# A nanobody against a NUDIX hydrolase

The target is a NUDIX hydrolase from Planctomycetota: MPDLWANTRVIGLIQRFDNAYLVCRAAGDPTVPWTFPTGETAPGESCEAAMRRCGESLLGMRLEIDVGQPPIAAVLEGRPMTLRYFFCGVLGERPPQPPRVEHRWVRKDELLTLPVDPLHADVIRWLAQQPL

The starting binder is a nanobody: EVQLQESGGGLVQAGGSLRLSCAASGRTSSIFRMGWFRQAPGKEREFVAEISWSDGSAYYADSVKGRFTISRDNAKNTVYLQMNSLKPEDTAVYYCAARPRGSPGILYWGQGTQVTVSS

Modelled complex:
Amino acid sequence: MPDLWANTRVIGLIQRFDNAYLVCRAAGDPTVPWTFPTGETAPGESCEAAMRRCGESLLGMRLEIDVGQPPIAAVLEGRPMTLRYFFCGVLGERPPQPPRVEHRWVRKDELLTLPVDPLHADVIRWLAQQPL
Amino acid sequence: EVQLQESGGGLVQAGGSLRLSCAASGRTSSIFRMGWFRQAPGKEREFVAEISWSDGSAYYADSVKGRFTISRDNAKNTVYLQMNSLKPEDTAVYYCAARPRGSPGILYWGQGTQVTVSS
Repeated sequence: MPDLWANTRVIGLIQRFDNAYLVCRAAGDPTVPWTFPTGETAPGESCEAAMRRCGESLLGMRLEIDVGQPPIAAVLEGRPMTLRYFFCGVLGERPPQPPRVEHRWVRKDELLTLPVDPLHADVIRWLAQQPL
Repeated sequence: EVQLQESGGGLVQAGGSLRLSCAASGRTSSIFRMGWFRQAPGKEREFVAEISWSDGSAYYADSVKGRFTISRDNAKNTVYLQMNSLKPEDTAVYYCAARPRGSPGILYWGQGTQVTVSS
């Protein structure tokens, strides 16, 4: 099989009803920039399954996929990768386990000023330009 | 288009309860989520609660968690907000909103229903 989708990084644009987005980072290190929740597909795993698995493993949250964005070619740390962003909602207040990262909800206009992983600079500018 | 009509607002004493309803009509098969916002005089509209249309899972603002319950009846295309242990700070116009699937930047809004909590 060609390997492009085996190297897919899924990224969650987890949206609250007031158009705030969830950002996260490793707990206990305030010098690390914020990022969107992310993970890589495993062999034979769909991008949607990987996105849900990442929500549960990182955040202790069940995610409901709204819509996936078209794949984007990228190079991460010298590796060719495919990126796929997914708009998601959170399902319920019953996390299966404690979160492994700290998180906060940030309105999209605040994303422009927050120190966020530069990987997401283009998507953040795009979000800021969308209607409410 | 989805059209939303709220009902159930009114005057209630502190510590009391109210139940709001929001009936959706039009292209209701496209609904991804529904929810409630509120706006007190002189304040910005704030998020209260949202519910997944597919499985009924709910998410709440911290200020109402434990006191308010959102629920839905898909057969009636209706979402409810059960508001218990009401406080004067809950006084606001309550707005129903719907998010269509596939359009994450869009919300449809109802006209609002007044809730007044007297001390």

The site joins a target loop bearing Phe17 and Asp18 to a polar stretch from Arg62 to Asp66 and a strand from Phe87 to Leu91. The nanobody surrounds Phe17 with framework and CDR residues, while its CDR3 reaches toward Gln15 and Asp66. Numbering is sequential along each chain, rather than by antibody convention.

Every verdict on binding rests on a modelled interface, so structures and outcomes alike are computed, not measured. Each step changes the parent sequence, the best binder so far.

## G35K/S57T/A58D

Binder Gly35 grazes target Phe17, Ser57 rests on target Leu91, and Ala58 has no steady partner. Consider changing all three, which is predicted to leave binding alone.

Lys35 hydrogen-bonds to the Phe17 backbone, but binder Phe37 loses its packing on that residue, so gains and losses may cancel. Thr57 keeps Leu91, and Asp58 remains unengaged. The parent stays.

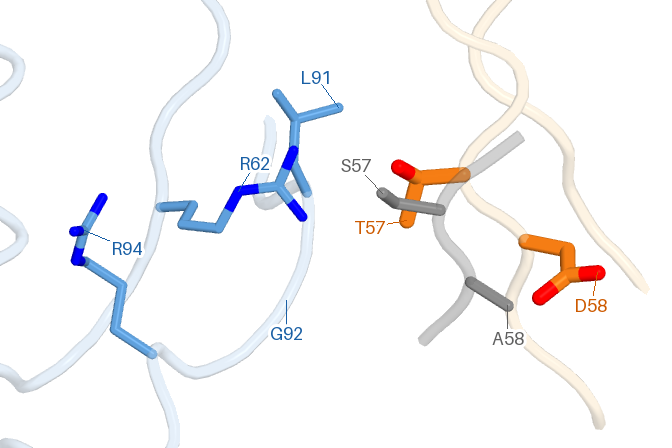
S57T and A58D near target Arg62, Leu91 and Gly92, with old side chains gray, new ones orange and target residues blue. These views use one predicted model apiece and draw its polar contacts as dashes; a bond that most other predictions lack is treated as absent in the text.

## F32Y/R99E/P104N

In the binder, Phe32 lies against target Glu64 and Asp66, Arg99 hydrogen-bonds to target Phe17 and Asn19, and Pro104 meets target Gln15, Val67 and Phe87. In silico, the variant's affinity declines relative to the parent.

Tyr32 adds hydrogen bonds, but Asn104 loses the backbone bond to Gln15, and Glu99 brings negative charge near Asp66. Repulsion is a plausible contributor, and the changes are dropped.

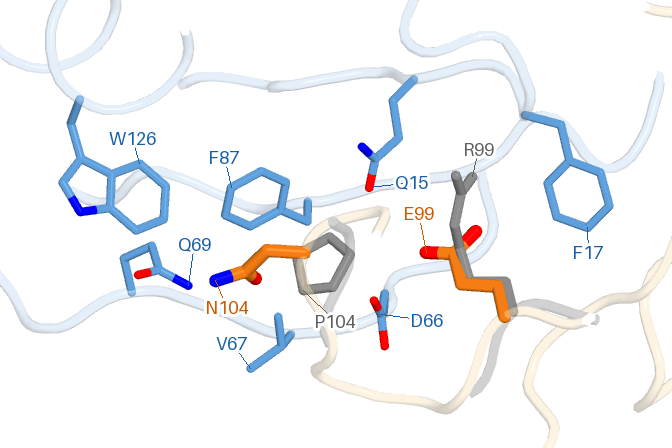
P104N and R99E with target Gln15, Phe17, Asp66 and Phe87.

## F32L/R101G

Binder Phe32 covers target Glu64 and Asp66, a stretch that binder Arg101 only brushes. If the binder acquires both changes, the complex is expected to be less stable.

Leu32 keeps Asp66 but loses Glu64, and Gly101 removes a positive charge near these acids. Either could matter, and neither is kept.

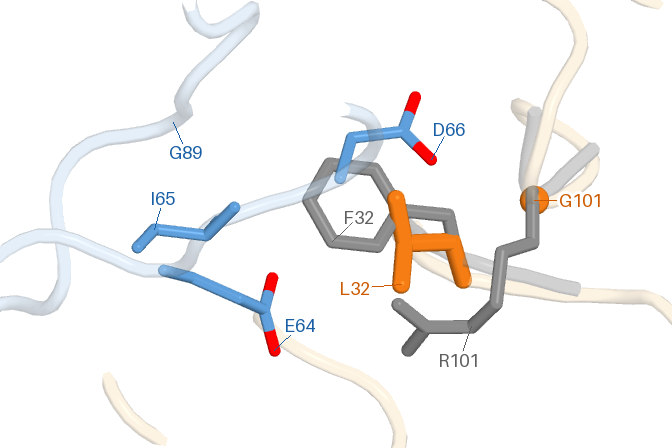
F32L and R101G beside target Glu64, Ile65 and Asp66.

## P104G/G105F

Binder Pro104 packs against target Val67 and Phe87, while Gly105 hardly reaches target Leu132. Predicted binding under P104G/G105F is preserved.

Gly104 gives up the packing but retains the backbone bond to target Gln15 and adds one to Asp66. Phe105 settles against target Phe87, Trp126 and Gln130, perhaps making up for the lost proline ring. The parent remains.

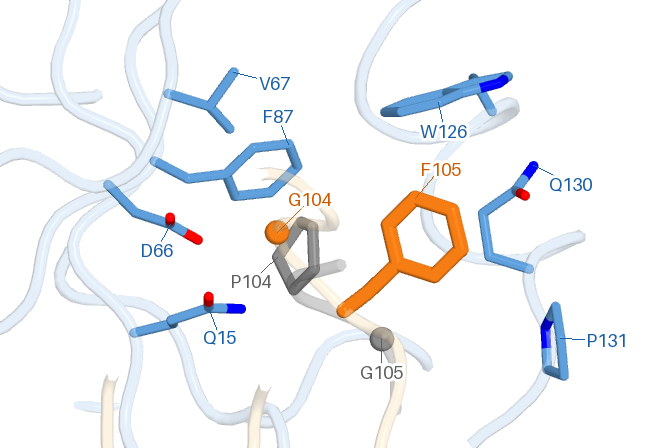
P104G and G105F with target Gln15, Phe87, Trp126 and Gln130.

## F32T/R33E

Next to binder Phe32 and its acidic partners, Arg33 forms a salt bridge with target Glu64, bonds to the Val90 backbone and lies against Phe17 and Gly89. In simulations, the variant binds far less favorably than the parent.

No reliable pose emerges, so new contacts cannot be assigned. Reversing the charge beside Glu64 while removing an aromatic ring probably undermines the CDR1 anchor. Both changes are discarded.

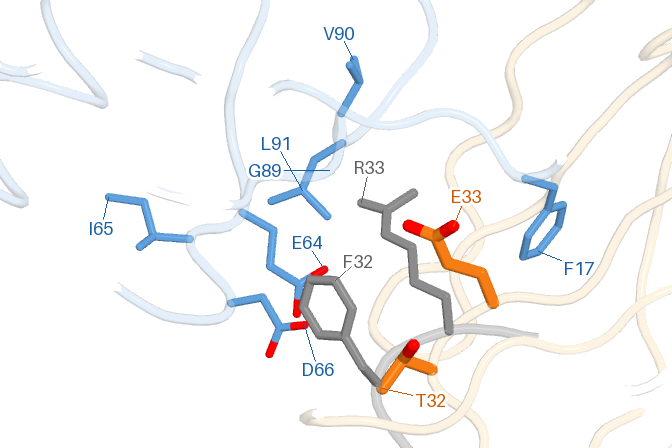
R33E and F32T with target Phe17, Glu64, Asp66 and Val90.

## R101Q/G105Y

Binder Arg101 skims target residues 64 to 66, and Gly105 makes only glancing contact with target Leu132. Applied together, the changes yield a tighter predicted binder.

Gln101 hydrogen-bonds to the target Asp66 backbone, Tyr105 lies against target Phe87, Trp126 and Gln130, and binder Arg99 gains a bond to target Gln15. Unlike Phe105 earlier, this ring arrives with Pro104 intact, so it may add packing rather than replace it. The pair shares the credit and enters the parent sequence.

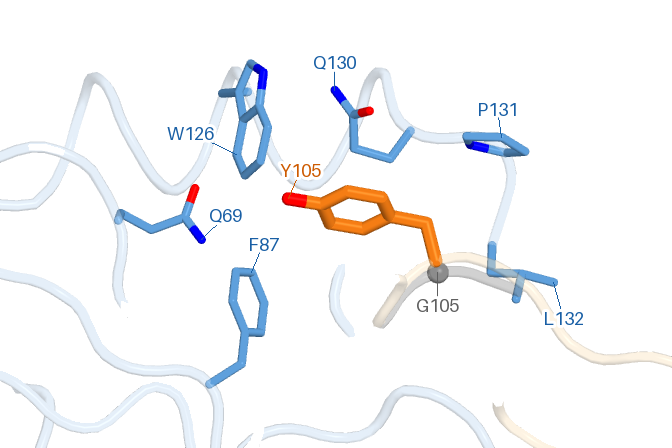
G105Y with target Phe87, Trp126, Gln130 and Leu132.

## G102E/S103E

Binder Gly102 bonds through its backbone to target Asp66, which Ser103 scarcely contacts. Consider glutamate at both positions, which tends to worsen binding in the model.

The backbone bond survives, and Glu102 adds packing on target Val67. However, two more carboxylates near Asp66 are probably unwelcome, and the parent is retained.

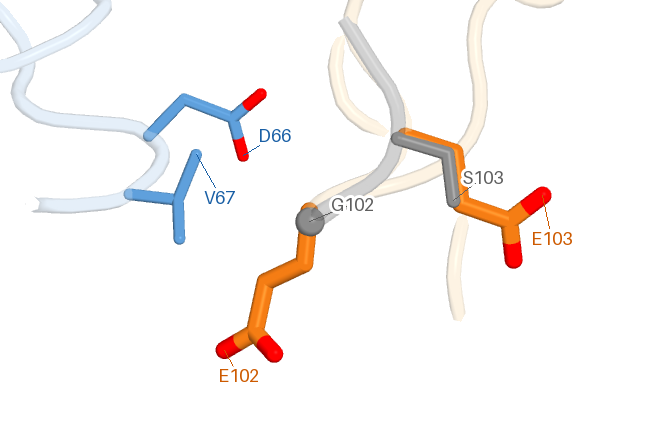
G102E and S103E beside target Asp66 and Val67.

## S57W/Q101R

Binder Ser57 touches target Leu91 and bonds to the Gly92 backbone, while Gln101 bonds to the target Asp66 backbone. The variant's computed affinity improves over the parent.

Trp57 spreads across target Val90, Leu91 and Gly92, whereas the restored Arg101 makes little contact. Covering this largely nonpolar strand with an indole is the likelier source of the gain, although the returning charge may help. Both changes carry forward.

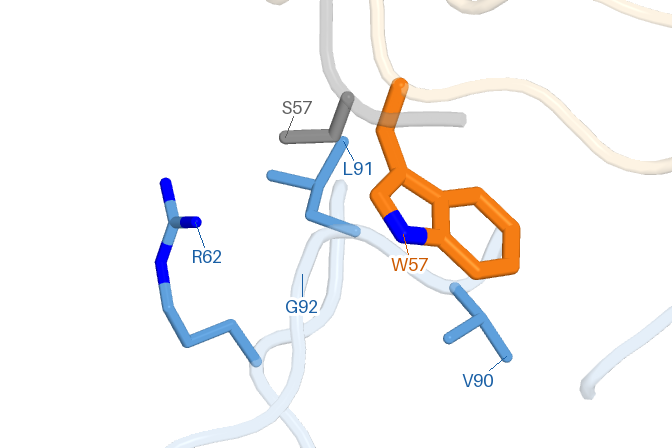
S57W with target Val90, Leu91 and Gly92.

## R33K/D55N

Binder Arg33 and Asp55 form salt bridges with target Glu64 and Arg62, respectively. With both changed, the modelled complex is about as stable as before.

Both bridges disappear, but Lys33 still packs against target Phe17 and bonds to the Gln15 backbone, while Asn55 bonds to the target Leu91 backbone. These replacements apparently compensate, suggesting that neither bridge is indispensable. The parent stays.

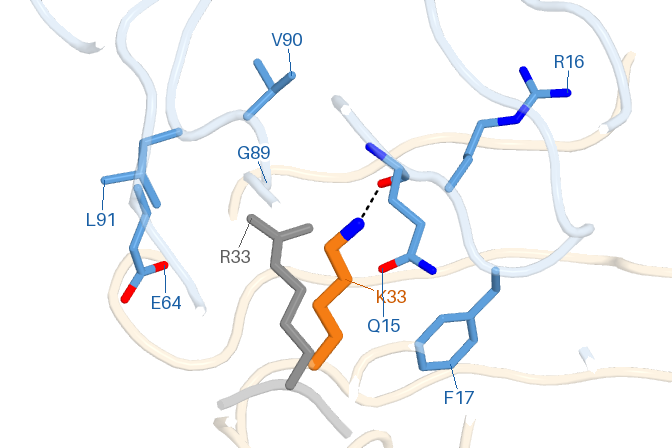
R33K with target Gln15, Phe17 and Glu64.

## Y59I/P104A

Binder Tyr59 packs and hydrogen-bonds with target Arg16, and Pro104 sits against target Phe87 and Trp126. Under Y59I/P104A, predicted binding is impaired.

Ile59 barely reaches Arg16. Ala104 loses Trp126 but keeps Phe87 and the backbone bond to target Gln15. Since an earlier variant tolerated glycine at 104, the missing tyrosine is the stronger suspect. Neither change is adopted.

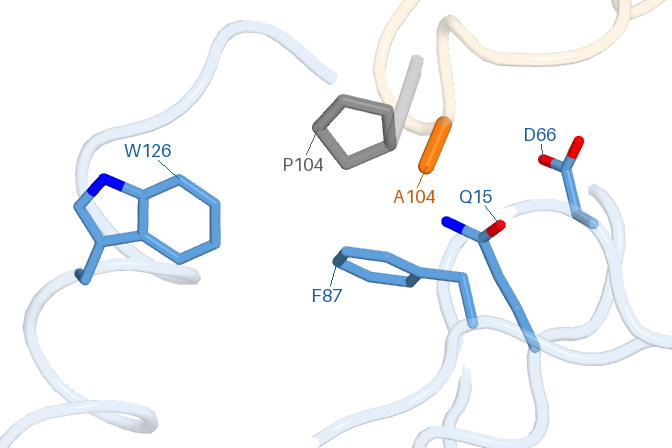
P104A with target Gln15, Phe87 and Trp126.

## R99G/R101Y

Binder Arg99 bonds to target Gln15 and leans on Phe17, while Arg101 hovers near target Asp66 and Val67. The simulated variant binds far less favorably than the parent.

Neither Gly99 nor Tyr101 makes much contact, and binder Arg33 shifts from target Glu64 to Gln15. Removing the long side chain at 99, along with two positive charges, seems to disturb the center of the interface. The pair is rejected.

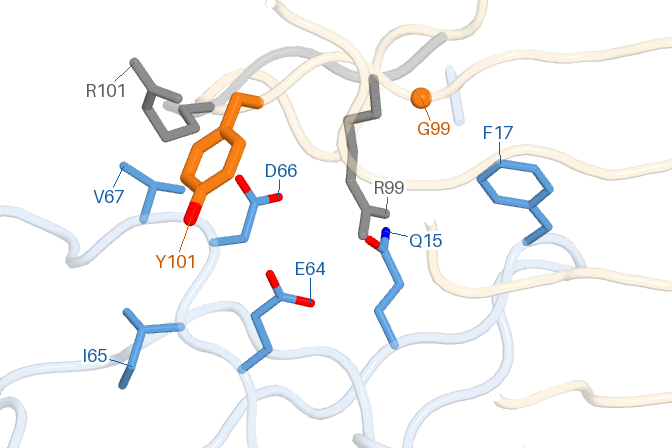
R101Y and R99G with target Gln15, Phe17, Glu64 and Asp66.

## E50L/G102N

Binder Glu50 packs against target Arg16 and Phe17 and bonds to the latter's backbone, while Gly102 holds target Asp66. These changes yield a looser binder in the prediction.

Leu50 keeps only the Phe17 packing, and binder Tyr59 loses its bond to Arg16. Asn102 preserves the Asp66 bond. Lost polar contacts may explain the decline, though replacing glycine could also strain the loop. The parent stands.

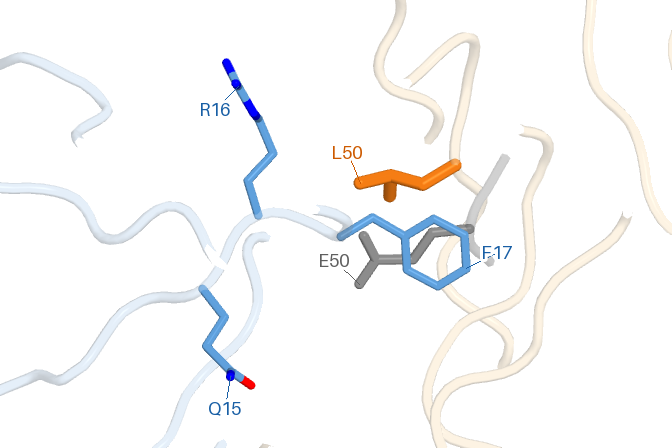
E50L with target Gln15, Arg16 and Phe17.

## R99K/S103I/P104G

Binder Arg99 engages target Gln15 and Phe17, Ser103 grazes target Asp66, and Pro104 rests on target Phe87 and Trp126. Consider this triple change, which is predicted to improve binding.

Lys99 and Gly104 both maintain bonds to Gln15, and Ile103 touches the target only lightly. Elsewhere, binder Gly102, Tyr105 and Ile106 gain contacts with target Gln69, Gln130 and Leu132, respectively. A more flexible CDR3 may seat itself better, but no single change can be credited. All three enter the parent sequence.

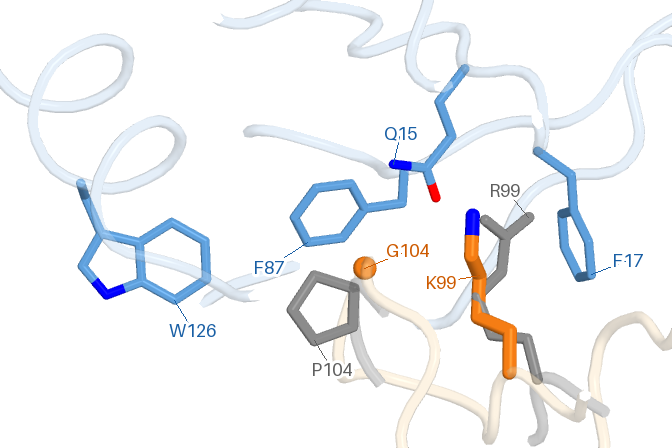
P104G and R99K with target Gln15, Phe17, Phe87 and Trp126.

## R33T/G35Y/A97N

Binder Arg33 links target Phe17, Glu64 and Val90, while the small Gly35 and Ala97 just reach Phe17. In silico, affinity falls far below that of the parent.

The model finds no dependable pose. Shortening residue 33 removes an anchor, and larger residues at 35 and 97 may crowd the space for Phe17. None is retained.

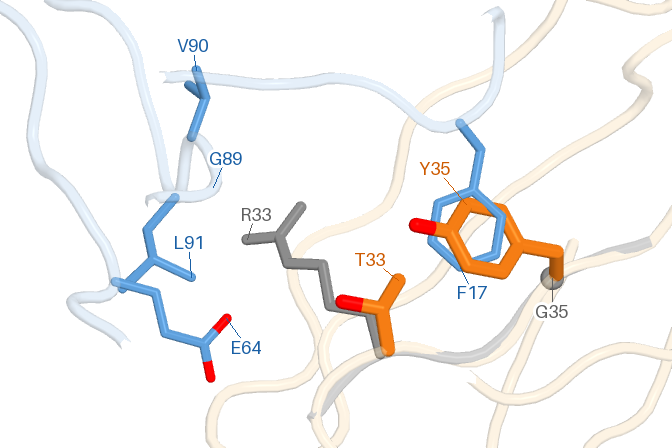
R33T and G35Y laid onto the parent's pose, with target Phe17, Glu64 and Val90.

## G35K/W57Y/G102Y

Binder Gly35 borders target Phe17, Trp57 covers target residues 90 to 92, and Gly102 bonds to target Asp66 and Gln69. With all three replaced, the complex is expected to be less stable.

Lys35 bonds to target Phe17 and Asn19, and Tyr102 keeps the backbone bonds while packing along target residues 67 to 70. Yet Tyr57 loses target Val90, and binder Arg33 loses both Phe17 and Val90. These losses may outweigh the additions, and the parent stays.

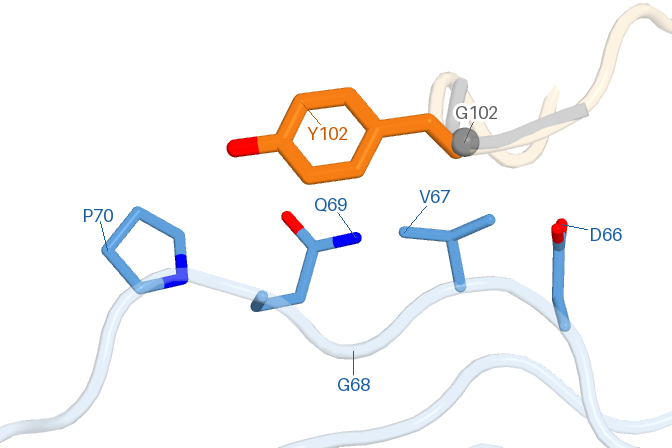
G102Y along target Asp66 to Pro70.

## What the target asks of a binder

The best design carries S57W/R99K/S103I/P104G/G105Y and is predicted to bind far better than the start, with a confidently modelled interface: EVQLQESGGGLVQAGGSLRLSCAASGRTSSIFRMGWFRQAPGKEREFVAEISWSDGWAYYADSVKGRFTISRDNAKNTVYLQMNSLKPEDTAVYYCAAKPRGIGYILYWGQGTQVTVSS

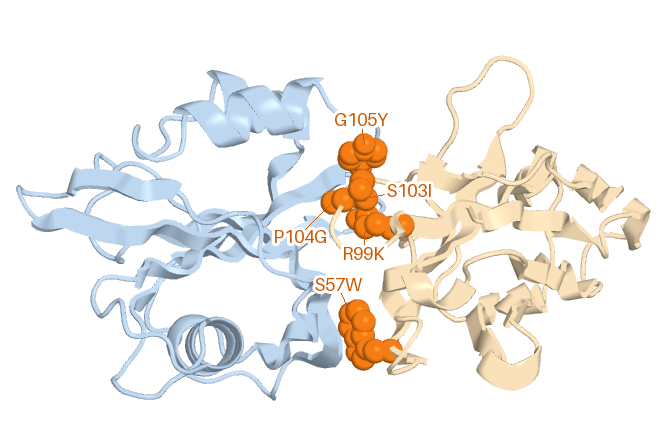
The final complex, with the target pale blue, the binder pale orange and side chains that differ from the start as orange spheres.

Because changes came in groups, individual preferences are inferences. The predictions favor enclosing target Phe17 with binder Phe37, Phe47 and Ile106, with small residues at 35 and 97 leaving it room. Long, positive side chains suit binder positions 33 and 99, where either arginine or lysine can serve. Binder Glu50 and Tyr59 supply hydrogen bonds to the same target loop, while Phe32, Ser52 and Ser54 attend to target Glu64.

At the edges, the models favor aromatic binder residues: tryptophan at 57 over target Val90 to Gly92, and tyrosine at 105 against the target's C-terminal segment. Binder positions 102 and 104 bond through their backbones, and glycine suits both.

The predictions argue against acidic residues near target Glu64 and Asp66, short side chains at binder positions 33 and 99, and replacing binder Gly102, even when the substitute makes more contacts.